Interviewer: The target is the tRNA threonylcarbamoyladenosine biosynthesis protein TsaE from Desulfovibrionaceae.

Target sequence: MKSLSVVLSDARATEELGRAMAASLSSRPGFALLLEGDLGAGKTTLVRGLVGALPGAHAAEVASPSFTICNLYPTEPAIAHYDLYRLEGQAPGDDLLDDLETVDTLVIVEWAQYLVGPGRPEERVECLLSSREKGRKAVFRAQGQKAEGFLDSLARKLVAMSVPFQSPTGDDT

Starting nanobody, numbered sequentially: QLQLVESGGGLVQAGGSMRLSCAASRNFGIQSIGWHRQAPGKQRELVAKIMGRRALYADSVKGRFTISRDNTKNTVYLQMNSLKVEDTAVYYCAAALKSDNTRYWGQGTQVTVSS

Predicted structure:
């Protein structure tokens, strides 16, 4: 599955999507999660839902890392949570590049529109969060076989939860 | 194939210190390496892990434990200071290779902290 979209009624629904994403992860994800969207679109809320559902969670410490650039969460898989808001147009730092090469750490990047060209990993899930008059919309796009496998798993989880979604690339569910 | 051998466990009084060692059968291709622990009746949990040049610590051990790696000896150390009774567990070395989706585990070493 190369794409998937979900309508989210509120912040609770955004956190529940995060929990569904956590349930769809292997211990060795092998892809990066790239989050895009404006301030207040729900990026950090999604991350809070995801991190809080993993073993080893300390959800009270999930916050946007905009001032620290990266937060590390001792979950399974471990999470490296980046926010690129203040680093637009700069080359990625060595820590981000090193983390993107690991298979047993999920790298989550907020404001990933600033990660351009060769800085985008070959295995990635792009998630655009946008506001609506009522709630939010999350649009996922997968690049790479591991990323597509994650969207397949997420879709199965959303069916099990009776959460509606769309797959505009012709993958009928 | 990667082999991991832990050593350095034993009995220590609360407030004391102990250093664990993990000898790896190779050094190259290790993507991450670190320590997990399992207390009786609990799930195995991450303690500390080296990812590239950075260390990641569980909240319960931050400021008390230090992970380090000596590439010349293919060895990872866990320096444990200010030990608490709650740190009593079997400590396992664990590593991931870049070329493999399997996490490799050592045999475990018992750490017992008495009050």

All structures and binding outcomes here are predicted from modeled complexes, not measured.

The first round pairs R53S with A96L. What happens?

Designer: Binder Arg53 forms a salt bridge with target Asp94, and binder Ala96 rests against target Asp104. The calculation disfavors the pair, so the start remains the running best. No reliable pose emerges, and either the lost charge or the added bulk could be responsible.

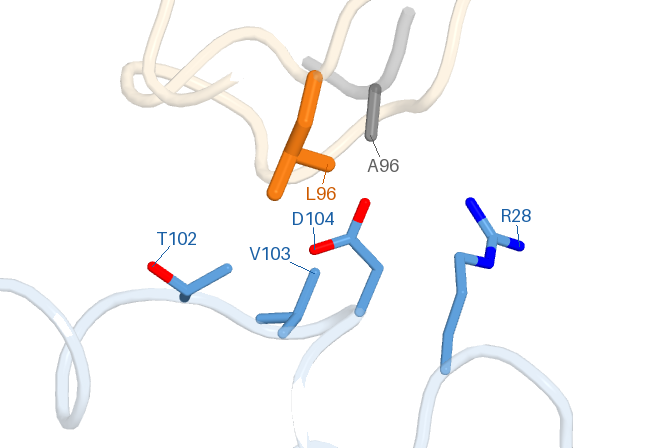
A96L near target Arg28, Thr102, Val103 and Asp104, with the old side chain gray, the new one orange and target residues blue. Dashes in these pictures mark polar contacts in a single prediction; a bond that most other predictions lack is treated as absent in the text.

Interviewer: What about S99R, in CDR3?

Designer: Binder Ser99 has no consistent target contact. The variant is more likely to bind, by the model, and becomes the running best. The arginine only grazes target Glu101, though attraction between their opposite charges may help.

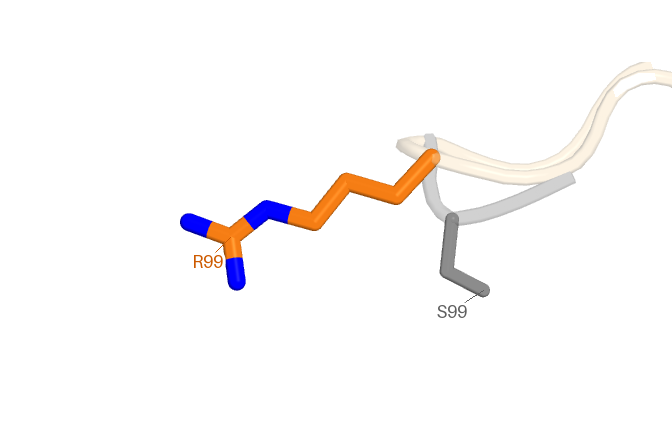
S99R, with the old binder laid onto the new pose.

Interviewer: And Y57A together with R103E?

Designer: Binder Tyr57 brushes target Pro74. Binder Arg103 forms salt bridges with target Glu76 and Asp104 and hydrogen-bonds to the backbone of target Ser27. The calculation favors the pair, and both carry forward. Binder Ala57 still brushes the proline, while Glu103 forms a salt bridge with target Arg28, despite the like charge of target Asp104 nearby. Binder Arg99 also gains a backbone hydrogen bond with target Glu101, though some other contacts disappear. Neither mutation can take sole credit.

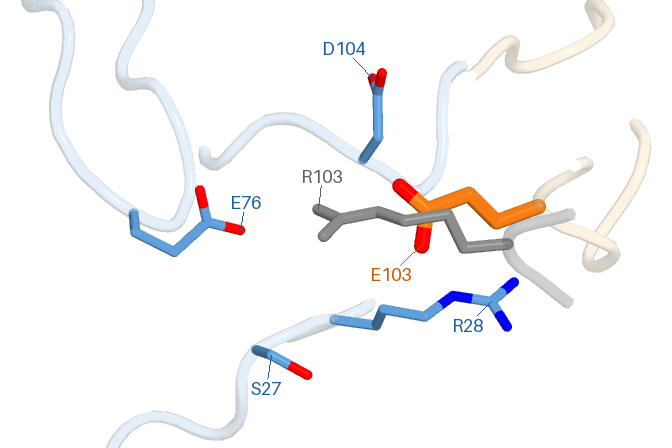
R103E with target Ser27, Arg28, Glu76 and Asp104.

Interviewer: How does R54T fare, in CDR2?

Designer: Binder Arg54 lies against the target's Leu72 and Asp95, hydrogen-bonds to its Tyr82 and forms salt bridges with its Asp95 and Asp99. Threonine is strongly disfavored by the calculation, with no dependable pose. A short, neutral side chain presumably cannot span that network.

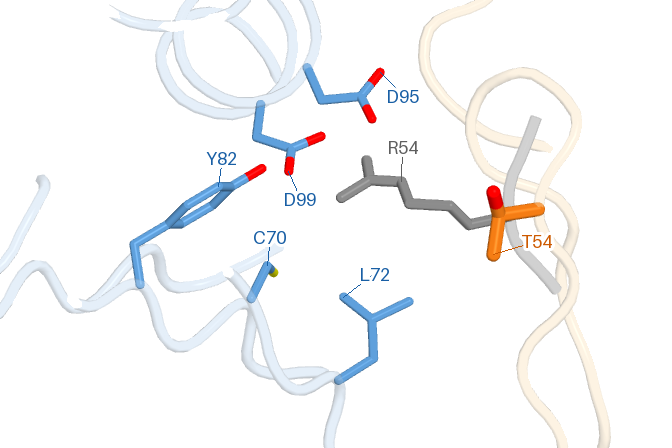
R54T laid onto the earlier pose, near target Leu72, Tyr82, Asp95 and Asp99.

Interviewer: What does D100T do?

Designer: Binder Asp100 only skims target Val103. By the model, this variant is more likely to bind, so it becomes the running best. The threonine lightly touches target Glu101 and Val103, which explains little. Removing a negative charge near an acidic surface may help.

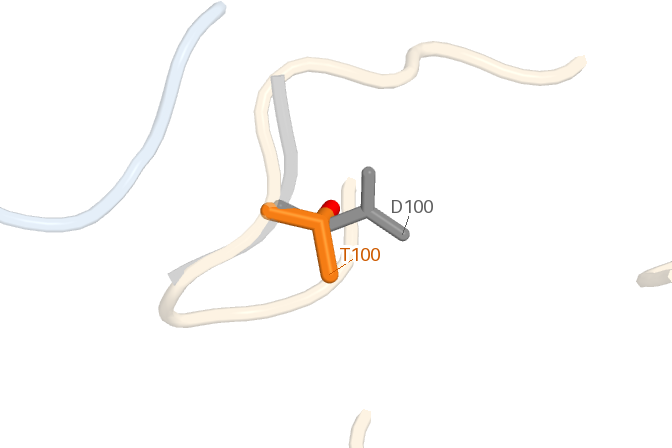
Close-up of D100T.

Interviewer: Suppose R99Y comes with E103Q?

Designer: Binder Arg99 now holds target Glu101 through a salt bridge and a backbone hydrogen bond, while binder Glu103 pairs with target Arg28. The calculation heavily disfavors the combination and cannot place the binder reliably. Losing both charges is a plausible cause, but this round cannot separate them.

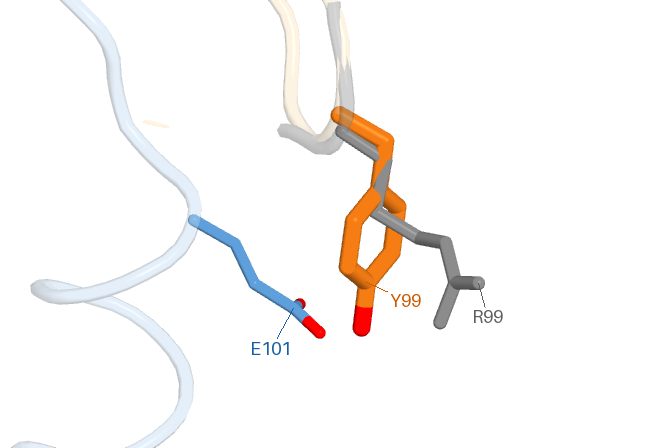
R99Y laid onto the earlier pose, beside target Glu101.

Interviewer: And A96F?

Designer: Binder Ala96 sits against target Asp104. With phenylalanine, the nanobody is far less likely to bind, by the model. Its placement becomes uncertain, suggesting there is no room for a ring.

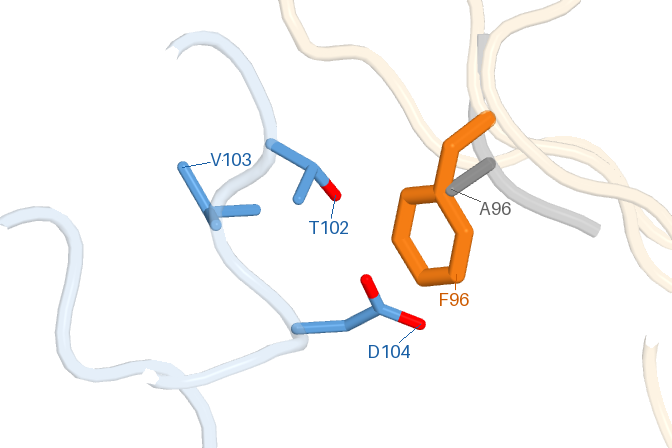
A96F with target Thr102, Val103 and Asp104.

Interviewer: What happens with S32N, in CDR1?

Designer: Binder Ser32 hydrogen-bonds to target Asp104. The mutation is strongly disfavored by the calculation. Yet asparagine keeps that bond, presses against the aspartate and adds a bond to target Thr105. These contacts don't explain the result, although the larger side chain may fit with strain.

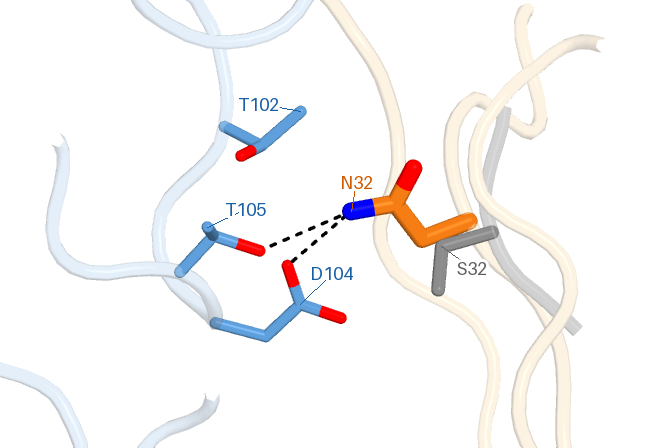
S32N with target Thr102, Asp104 and Thr105.

Interviewer: How about R54K?

Designer: Binder Arg54 links target Tyr82, Asp95 and Asp99. By the model, lysine makes binding much less likely, and no trustworthy pose results. Positive charge alone seems insufficient: arginine's flat guanidinium group can donate hydrogen bonds across a wider span than lysine's amine.

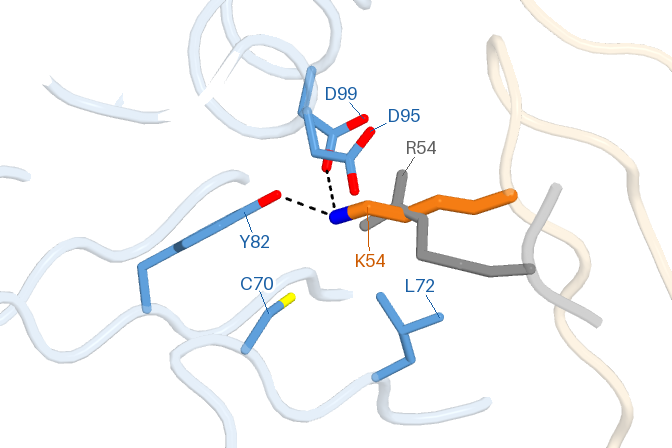
R54K with target Leu72, Tyr82, Asp95 and Asp99.

Interviewer: What comes of Q31L plus A96W?

Designer: Binder Gln31 leans on target Asp98 and Thr102, and binder Ala96 on target Asp104. The calculation disfavors this pair by a wide margin, leaving the pose unresolved. Crowding by tryptophan would fit the phenylalanine result, but leucine may contribute too.

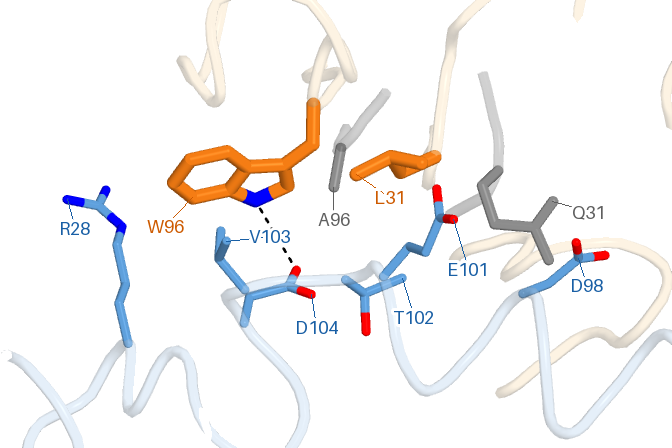
Q31L and A96W near target Arg28, Asp98, Thr102 and Asp104.

Interviewer: And E103Y?

Designer: Binder Glu103 has its salt bridge to target Arg28. The variant is much less likely to bind, by the model. Tyrosine contacts that arginine and hydrogen-bonds to target Asp104, but the charge pair is gone, and binder Ala96, Lys98 and Arg99 each lose a contact. The ring may unsettle CDR3.

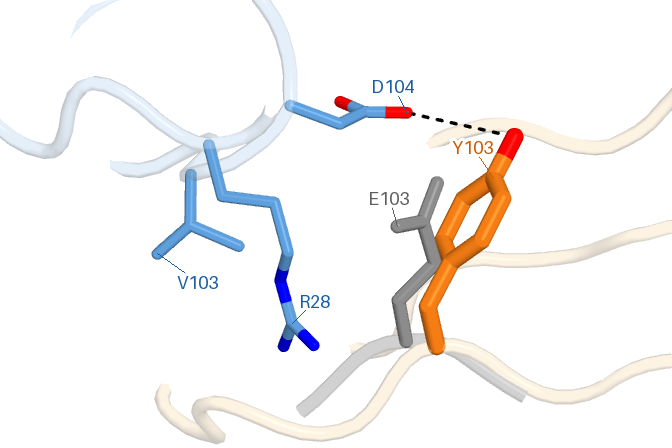
E103Y with target Arg28, Val103 and Asp104.

Interviewer: What about S32M with T102S?

Designer: Binder Ser32 bonds to target Asp104, while the binder's Thr102 scarcely reaches target Val103. Together the mutations are strongly disfavored by the calculation, which finds no convincing pose. Methionine's bulk and missing hydroxyl are plausible causes, though its effect isn't isolated.

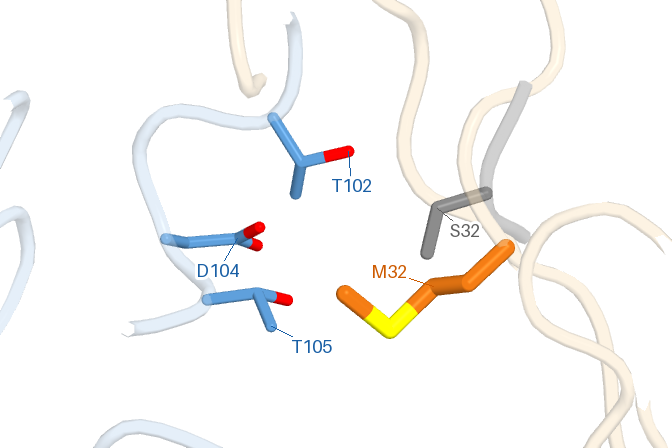
S32M with target Thr102, Asp104 and Thr105.

Interviewer: How does R99Y do alone?

Designer: Binder Arg99 engages target Glu101 through both side chain and backbone. The calculation disfavors tyrosine, which makes no lasting target contact, and binder Lys98 loses its packing against target Asp98. The arginine probably helps anchor the loop. The setback is smaller than with E103Q included, suggesting that mutation carries its own cost.

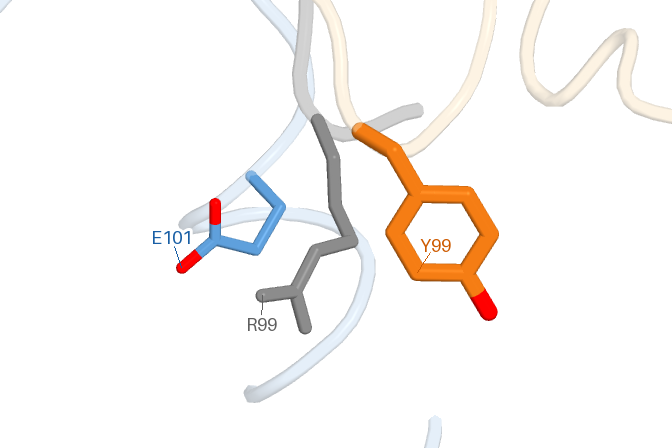
R99Y beside target Glu101.

Interviewer: And S32Q combined with R54E?

Designer: Binder Ser32 bonds to target Asp104, and binder Arg54 bridges target Asp95 and Asp99. Binding becomes far less likely, by the model, with no settled pose. Glutamate could repel those aspartates and glutamine could crowd its site, but their shares are unknown.

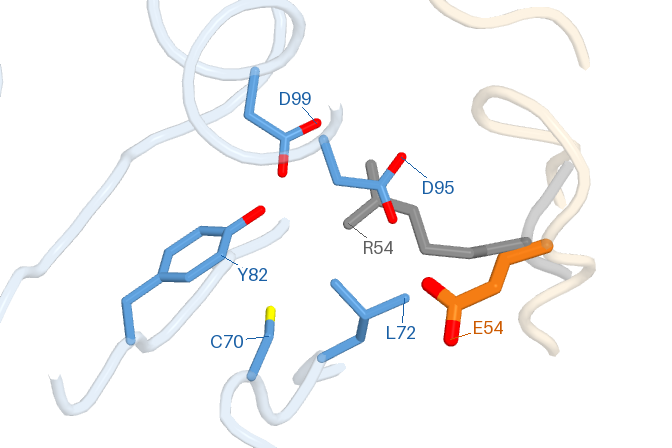
R54E laid onto the earlier pose, near target Tyr82, Asp95 and Asp99.

Interviewer: What does Q31S change?

Designer: Binder Gln31 rests on target Asp98 and Thr102. Serine is disfavored by the calculation. It hydrogen-bonds to the threonine but no longer reaches the aspartate, and binder Ala96 loses contact with target Asp104. Glutamine's length may matter more than the added bond.

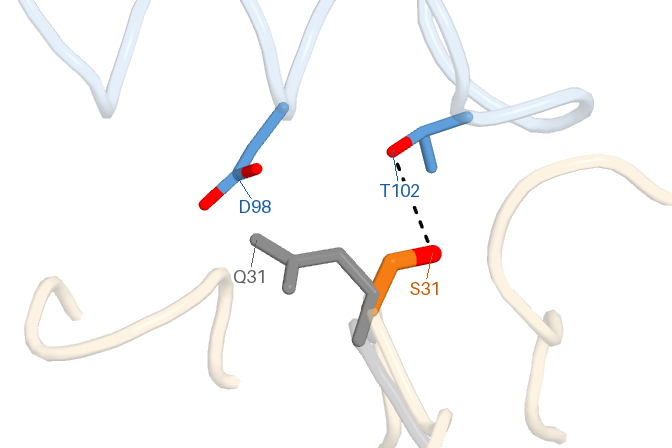
Q31S with target Asp98 and Thr102.

Interviewer: How about E103N?

Designer: Binder Glu103 pairs with target Arg28, close to target Asp104. The calculation strongly disfavors asparagine. A hydrogen bond replaces the salt bridge, while binder His36 loses its bond to target Glu76 and binder Arg99 its backbone bond to target Glu101. As with tyrosine, a neutral contact seems a poor substitute for the charge pair.

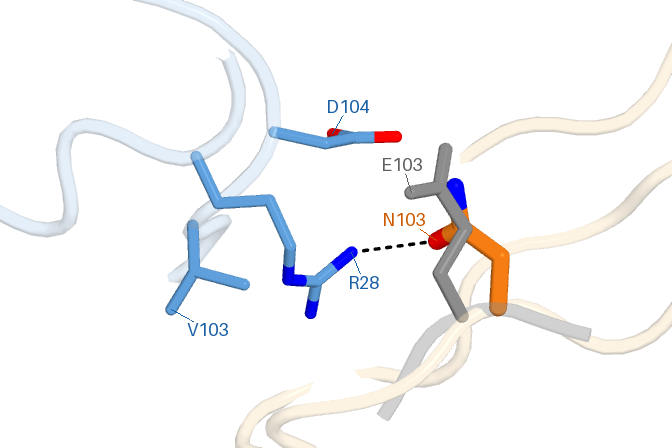
E103N with target Arg28, Val103 and Asp104.

Interviewer: And R54E with A96Y?

Designer: Binder Arg54 engages target Leu72, Tyr82, Asp95 and Asp99, and binder Ala96 meets target Asp104. By the model, this variant is far less likely to bind, so the running best stands. No credible pose appears. Charge repulsion and crowding both fit earlier rounds, but neither is isolated here.

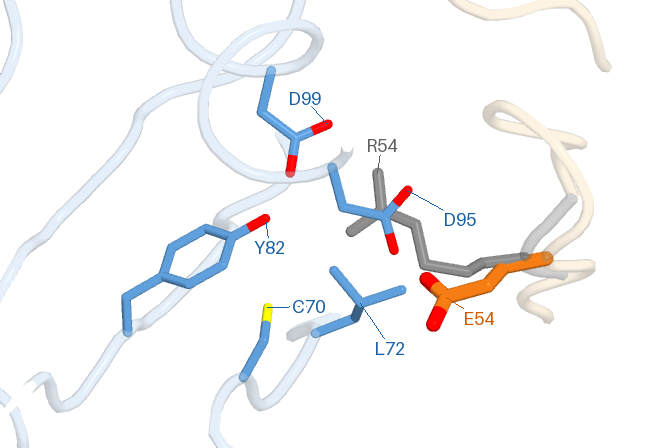
R54E laid onto the earlier pose, beside target Leu72, Tyr82, Asp95 and Asp99.

Interviewer: Which design ranks best overall?

Designer: The one carrying Y57A, S99R, D100T and R103E. The calculation favors it greatly over the start, and its interface is confidently predicted.

Its sequence: QLQLVESGGGLVQAGGSMRLSCAASRNFGIQSIGWHRQAPGKQRELVAKIMGRRALAADSVKGRFTISRDNTKNTVYLQMNSLKVEDTAVYYCAAALKRTNTEYWGQGTQVTVSS

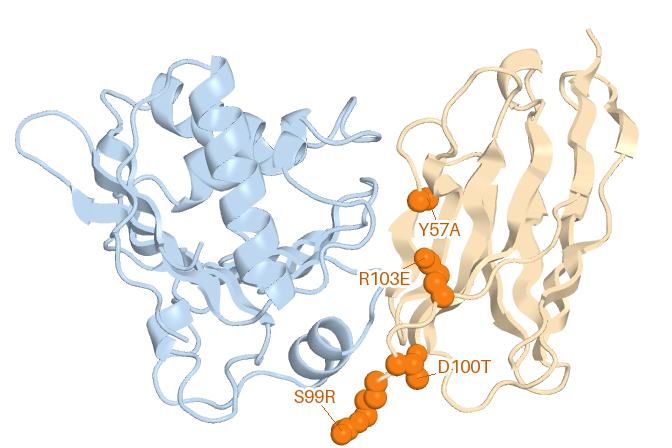
The whole final complex, with the target pale blue, the binder pale orange and side chains that differ from the start as orange spheres.

Interviewer: What does this target want from a binder?

Designer: The predictions favor charges matched to a largely acidic surface. Binder Arg54 serves target Tyr82, Asp95 and Asp99, binder Arg99 holds target Glu101, and binder Glu103 answers the positive target Arg28. Beside target Asp104, they favor the binder's small Ser32 and Ala96, while the longer binder Gln31 reaches target Asp98 and Thr102.

Other modeled contacts are untested by mutation. Binder Lys49 and Lys98 pair with target Asp104 and Asp98 respectively, and binder His36 bonds to target Glu76. The binder's Leu46, Met51 and Leu56 cover the patch around target Leu72, Tyr73 and Pro74.

In the binder, the predictions argue against bulk at positions 32 and 96, shortening Gln31 to serine, neutral residues at 99 or 103, and replacing Arg54, even with lysine.